Student: The target is a PaaI family thioesterase from Alloalcanivorax: MGQFDRIAEMMTPPFLRLLGVETVSIESGRVVSRLPVREALHQQNGYVHAGAVGTLADHTAGAAAGTLLDDAHMPLTAEYKVNMLRPALGVALVCEATVLKAGRALTVAESEVFAEDEQGQRKLIAKATVTLAIVPVR

The starting nanobody is: EVQLVESGGGQVETGGSLRLSCQASGSTFSLYSMAWFRQRPGKEREFVATISAKELTTRYGSSVKGRFTISRDNAKSTVYLQMNSLKPEDTAVYYCYAYRRGSLSWGQGTQVTVSS

Modelled complex:
């Protein structure tokens, strides 16, 4: 059993399962997620909806923060800002999140979201800074 | 850029075992997180297992947890998937996947067929 199995279970709510987000790498303070693109995730012009991009960035950052916490604490997003840099076109989105600072009450993480094409090439499409409050698990 | 070639696929009976290998070339293998995905007939490609680069953290899809084991040998630039207690539902093309900052790659896939 990996040391992050509990965090993955706690960080996989029904909405992320609905979207189809997969965790493809977990290390202390660093998580990589992948979201396969489906028509249901598109906005009117065929790009991935900005809401899905933002959710992926926020979720992945929360997971990265969670890897640094014991099982008595959990990260909850206090705020995040996402800059959309390019249209979200591809067969999947890949998000890498890294903790920038892990404080007692707050953790700041950064997410980079890439679009993966059919050949496995990628382009950066969004970047986010996420502030997570560290709270007790009930 | 890393190039990935899977091997070890084939036909096996229900309850049997297979070991898949994925050989990497063209870049420093130890820097990549490695994963296996599969595509069952008529289905979308789905996550199977992952092993991270530094801490060797593993994670499994729910349908294979307890039956499949991912491992890696950095000296041989190879990632493995040991598949035990195979079921007909495991019939799929299995794909190797490599990720690091600045690069990702897919293998071409290897067919696994599990007969009743």
């Amino acid at each position: 059993m990996g040391q992050f199995d509990r965090i993955a279970e706690m960080m996989t709510p029904p909405f992320l399962r609905l979207l189809g987000v997969e965790t493809v790498s977990i290390e202390s303070g660093r998580v990589v997620s992948r979201l396969p693109v489906r028509e249901a995730l598109h906005q009117q012009n065929g790009y991935v909806h900005a809401g899905a991009v933002g959710t992926l960035a926020d979720h992945t950052a929360g997971a990265a923060a969670g890897t640094l916490l014991d099982d008595a604490h959990m990260p909850l997003t206090a705020e995040y800002k996402v800059n959309m840099l390019r249209p979200a076109l591809g067969v999947a989105l890949v998000c890498e999140a890294t903790v920038l600072k892990a404080g007692r009450a707050l953790t700041v993480a950064e997410s980079e979201v890439f679009a993966e094409d059919e050949q496995g090439q990628r382009k950066l499409i969004a970047k986010a800074t996420v502030t997570l409050a560290i709270v007790p698990v009930r | 850029e890393v190039q990935l070639v899977e091997s070890g696929g084939g036909q096996v009976e229900t309850g049997g075992s297979l070991r898949l290998s994925c050989q990497a070339s063209g870049s420093t293998f130890s820097l990549y997180s490695m994963a296996w995905f599969r595509q069952r007939p008529g289905k979308e490609r789905e996550f199977v297992a992952t092993i991270s680069a530094k801490e060797l953290t593993t994670r499994y899809g729910s349908s294979v947890k307890g039956r499949f084991t991912i491992s890696r040998d950095n000296a041989k630039s190879t990632v493995y998937l040991q598949m035990n207690s195979l079921k007909p539902e495991d019939t799929a093309v299995y794909y190797c996947y490599a990720y690091r900052r600045g690069s990702l790659s897919w293998g071409q896939g290897t067919q696994v067929t599990v007969s009743s």

Tutor: Every effect described here rests on a computed assessment of a predicted structure, with nothing measured.

Student: Numbering each chain sequentially, what happens when the nanobody takes arginine 59 to glutamine and tyrosine 97 to threonine?

Tutor: Predicted binding is much weaker, with no reliable placement on the target. Arg59 originally rests against target Thr23, while Tyr97 only grazes the surface, so these contacts hardly explain so large a loss.

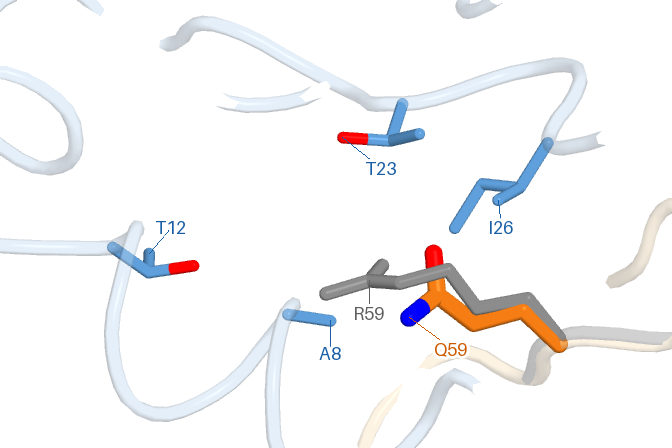
Arginine 59 to glutamine near target Thr23 and Ile26, with the old side chain gray, the new orange and target residues blue. Each close-up shows one of several predicted models, with close polar atoms joined by dashes; the text counts only contacts that most of the models share.

Student: What about serine 52 to alanine, tyrosine 97 to phenylalanine and tyrosine 99 to leucine?

Tutor: This is a much poorer predicted binder than the start, and its position is uncertain. All three mutations remove hydroxyls. Tyr99's hydrogen bond to target Glu96 is one plausible casualty.

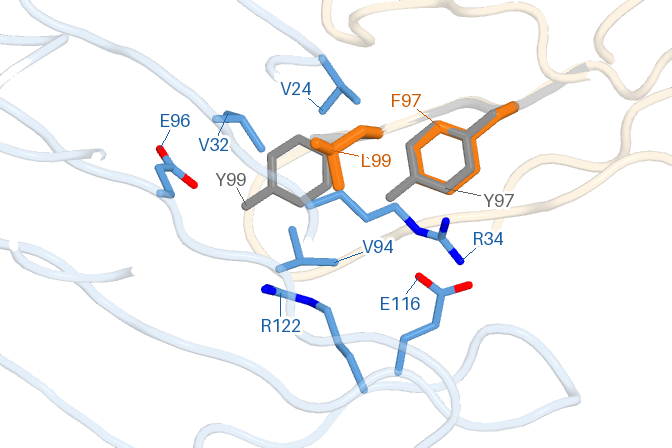
Tyrosine 99 to leucine and tyrosine 97 to phenylalanine near target Val94 and Glu96.

Student: And alanine 53 to histidine, glutamate 55 to arginine and leucine 104 to asparagine?

Tutor: Predicted binding is far weaker, without a clear docking arrangement. Arginine might relieve Glu55's repulsion with target Glu27, but could disturb the loop's hydrogen bonds to target Glu27 and Ser28.

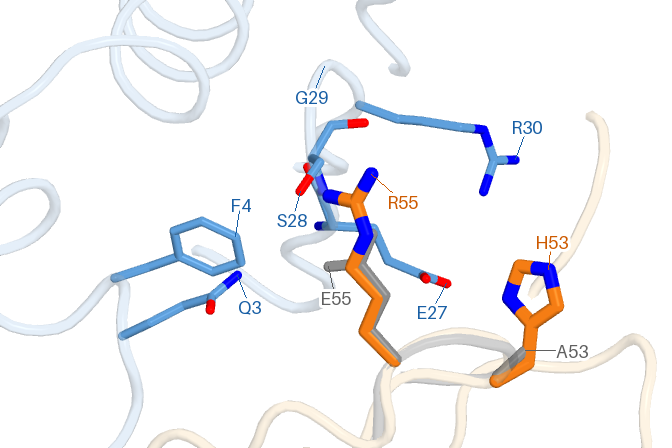
Glutamate 55 to arginine and alanine 53 to histidine near target Glu27 and Ser28.

Student: Glutamate 55 to leucine, threonine 57 to tyrosine and arginine 101 to lysine?

Tutor: The variant is a much poorer predicted binder and cannot be placed reliably. It risks Glu55's hydrogen bonds to target Ser28, Thr57's to the target Ile26 backbone, and Arg101's salt bridge with target Glu112.

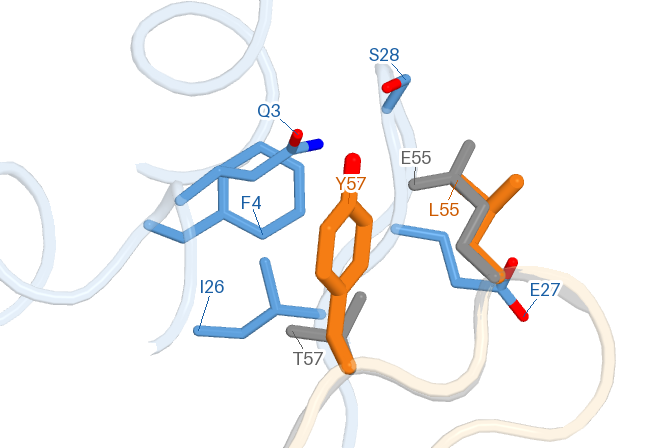
Glutamate 55 to leucine and threonine 57 to tyrosine near target Phe4, Ile26 and Ser28.

Student: How about arginine 59 to threonine, tyrosine 99 to histidine and leucine 104 to glycine?

Tutor: Predicted binding is stronger, making this the best design so far. Position 59 switches from target Thr23 to Phe4. His99 keeps a hydrogen bond to target Glu96, adds one to target Arg122 and lies against target Val24 and Val32. Gly104 trades leucine's packing for a hydrogen bond between its backbone and that of target Gly120. Smaller side chains may allow a closer fit, although some contacts elsewhere disappear and no mutation can take sole credit. All three carry forward.

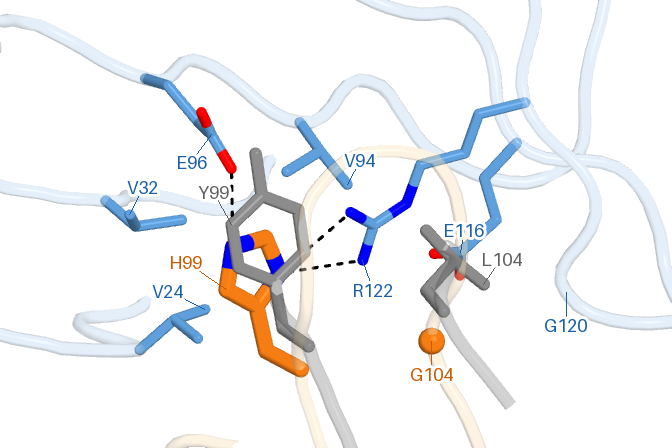
Tyrosine 99 to histidine and leucine 104 to glycine near target Glu96, Gly120 and Arg122.

Student: From there, serine 52 to alanine and arginine 101 to tyrosine?

Tutor: That gives a far poorer predicted binder with no dependable orientation. Ser52 touches target Glu27, while Arg101 lies against target Phe114 and pairs with target Glu112. Tyrosine could offer packing, but lacks the charge for that salt bridge.

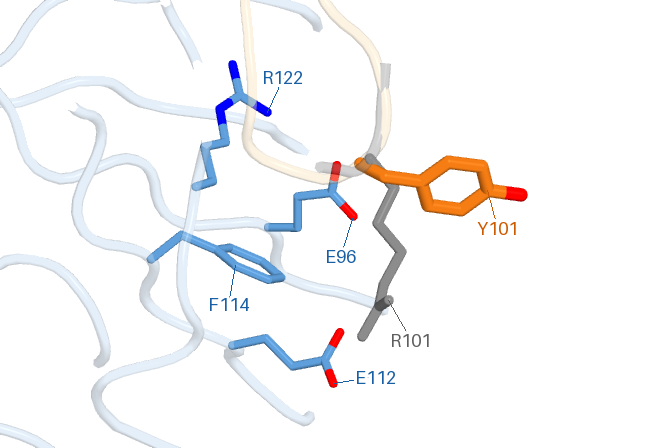
Arginine 101 to tyrosine near target Glu112 and Phe114.

Student: Threonine 50 to tryptophan with histidine 99 to asparagine?

Tutor: Predicted binding is much weaker, and the geometry is unresolved. Thr50 hydrogen bonds to the backbone of target Val24, where tryptophan may be too bulky. Asparagine is polar but lacks the ring that His99 sets against the target's valines.

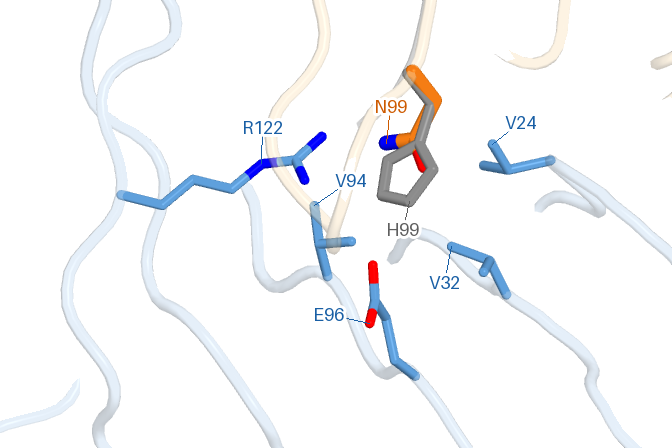
Histidine 99 to asparagine near target Val24, Val32 and Glu96.

Student: What do threonine 57 to arginine, threonine 59 to leucine and glycine 104 to tyrosine do?

Tutor: They make a much poorer predicted binder, which sits differently. Arg57 still touches target Phe4, but Leu59 moves to target Thr23 and Ile26. Tyr104 leans on target Arg122, and the backbone bond to target Gly120 is gone. The added bulk may displace the nanobody.

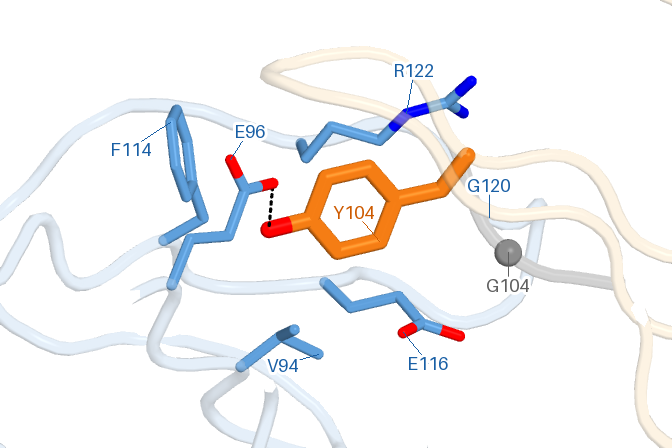
Glycine 104 to tyrosine near target Gly120 and Arg122.

Student: And leucine 31 to aspartate with threonine 58 to proline?

Tutor: This is a better predicted binder and becomes the best design so far, with both mutations kept. Position 31 has no consistent target contact before or after. Thr58's backbone bond to target Gln3 gives way to glancing contacts, and nanobody Thr50 and Tyr60 lose some packing. The contacts do not explain the gain, though proline might stiffen the backbone usefully.

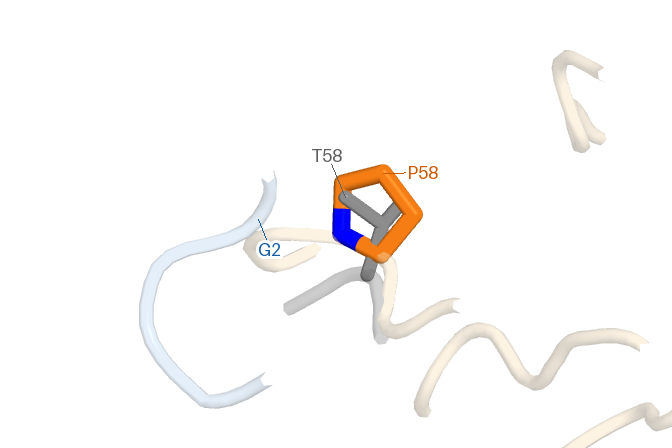
Threonine 58 to proline near target Gly2.

Student: Next, threonine 59 to methionine and glycine 104 to leucine?

Tutor: Predicted binding is far weaker, with no trustworthy placement. Larger side chains may disturb Thr59's fit against target Phe4 or Gly104's bond to target Gly120. The starting design accommodates Leu104, so any cost of leucine probably depends on its surroundings.

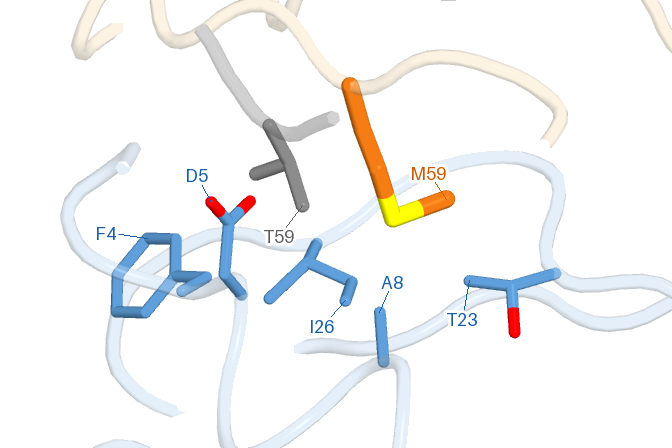
Threonine 59 to methionine near target Phe4 and Thr23.

Student: Threonine 50 to tyrosine, threonine 57 to serine and serine 103 to glutamine?

Tutor: The result is a much poorer predicted binder whose docking is uncertain. Thr57 only brushes the target, and Ser103 bonds to target Arg122 through its backbone, which glutamine could also do. Crowding where Thr50 meets target Val24 is a plausible cause, though not isolated.

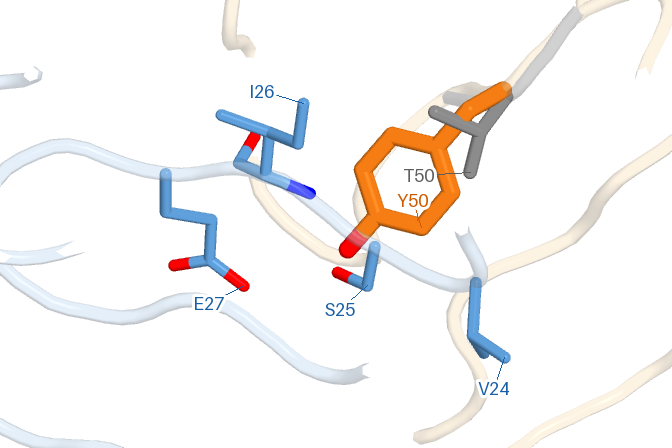
Threonine 50 to tyrosine near target Val24 and Ser25.

Student: What about serine 33 to tryptophan and glycine 102 to glutamine?

Tutor: Predicted binding is much weaker, and no convincing complex emerges. Ser33 grazes target Val24 and Ser25, and Gly102 skims the target from Gly120 to Arg122. Such light contacts explain little, but need not mean there is spare room.

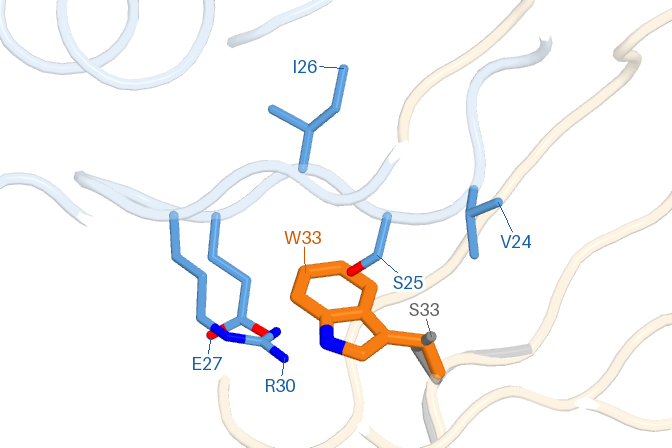
Serine 33 to tryptophan near target Val24 and Ser25.

Student: Proline 58 to arginine with glycine 104 to tyrosine?

Tutor: It is a far poorer predicted binder, lacking a settled position. Pro58 makes little contact, whereas Gly104 bonds to target Gly120. Both residues have unusual backbone preferences, so replacing them may alter the local shape.

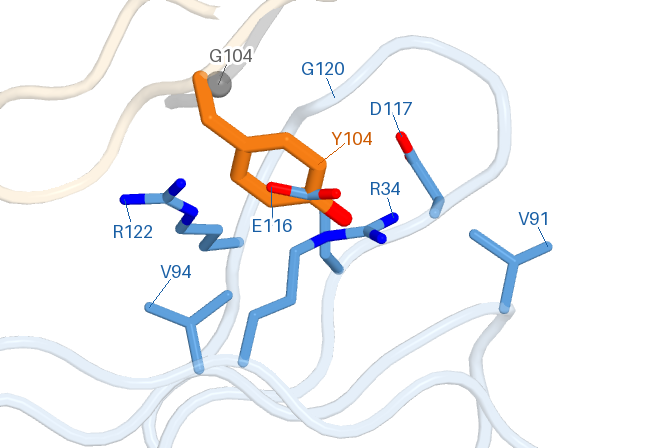
Glycine 104 to tyrosine near target Glu116, Gly120 and Arg122.

Student: And alanine 35 to glycine with arginine 101 to lysine?

Tutor: Predicted binding is much weaker. Lys101 keeps the salt bridge to target Glu112, but loses arginine's packing against target Glu96 and Phe114 and the backbone bond to target Arg122. Charge alone seems insufficient. However, Gly35 also gives up a faint contact with target Val24 and could loosen the fold.

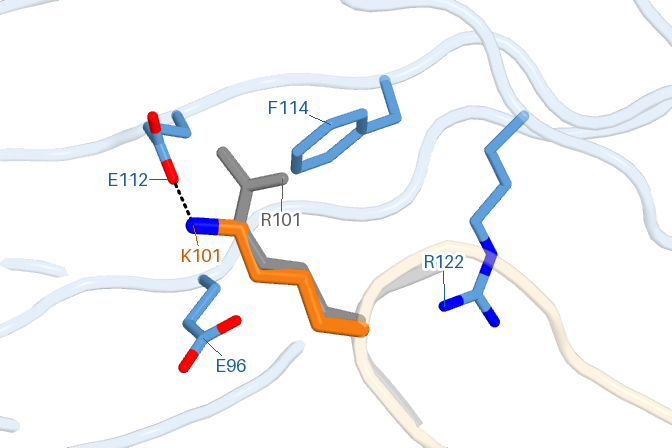
Arginine 101 to lysine near target Glu96, Glu112 and Phe114.

Student: Serine 33 to glycine, threonine 50 to glutamine and glycine 104 to arginine?

Tutor: This variant is a much poorer predicted binder with no reliable arrangement. Ser33 makes little contact, but Thr50 and Gly104 both bond to the target's backbone, and longer side chains may prevent that close approach.

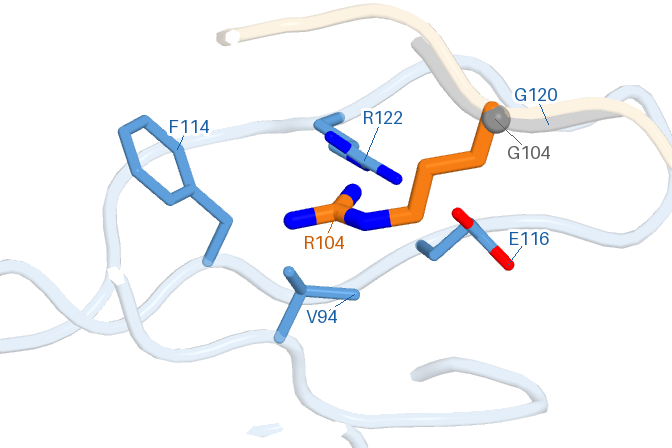
Glycine 104 to arginine near target Gly120 and Arg122.

Student: How about arginine 100 to leucine, arginine 101 to isoleucine and serine 103 to leucine?

Tutor: Predicted binding is far weaker, and placement is uncertain. All three original residues bond to target Arg122 through their backbones. Hydrophobic replacements may reshape this loop, and isoleucine cannot form the salt bridge to target Glu112.

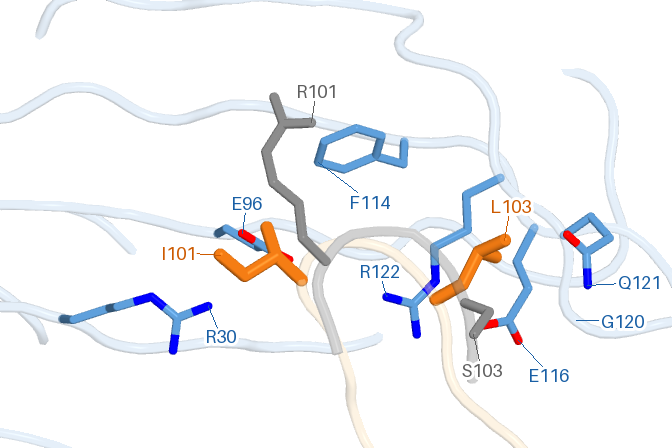
Arginine 101 to isoleucine and serine 103 to leucine near target Phe114 and Arg122.

Student: Which design is best overall?

Tutor: The one combining leucine 31 to aspartate, threonine 58 to proline, arginine 59 to threonine, tyrosine 99 to histidine and leucine 104 to glycine. It is a much better predicted binder than the start, with moderate confidence in its modelled interface: EVQLVESGGGQVETGGSLRLSCQASGSTFSDYSMAWFRQRPGKEREFVATISAKELTPTYGSSVKGRFTISRDNAKSTVYLQMNSLKPEDTAVYYCYAHRRGSGSWGQGTQVTVSS

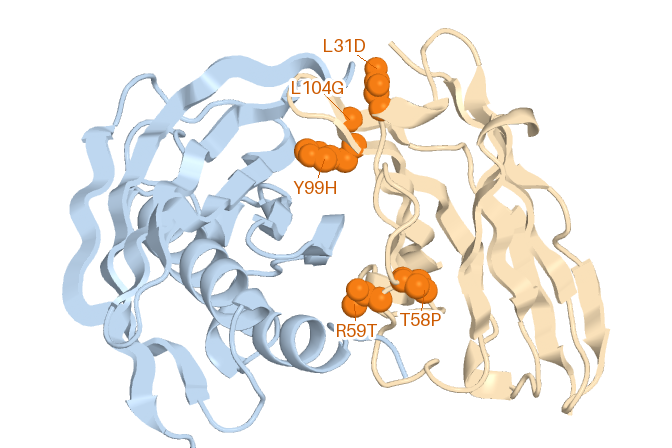
The final complex, with the target pale blue, the nanobody pale orange and side chains that differ from the start as orange spheres.

Student: What does this target want from a binder?

Tutor: The predictions favor a close-fitting CDR3 loop around target Arg122, which bonds to nanobody Tyr97 and His99 and the backbones of Arg100, Arg101 and Ser103. They favor hydrogen-bonding rings at 97 and 99, arginine at 101 for both charge and packing, and glycine at 104 beside target Gly120. In CDR2, small polar side chains appear to suit 50, 52 and 59, facing target Val24, Glu27 and Phe4 respectively. The nanobody's aromatic Phe37, Phe47, Tyr60 and Trp106 add packing, though no variant tests them.

The predictions argue against bulk at 50 or 104, replacing Arg101, and making CDR3 more hydrophobic. Because every variant combines mutations, each single-position preference remains an inference.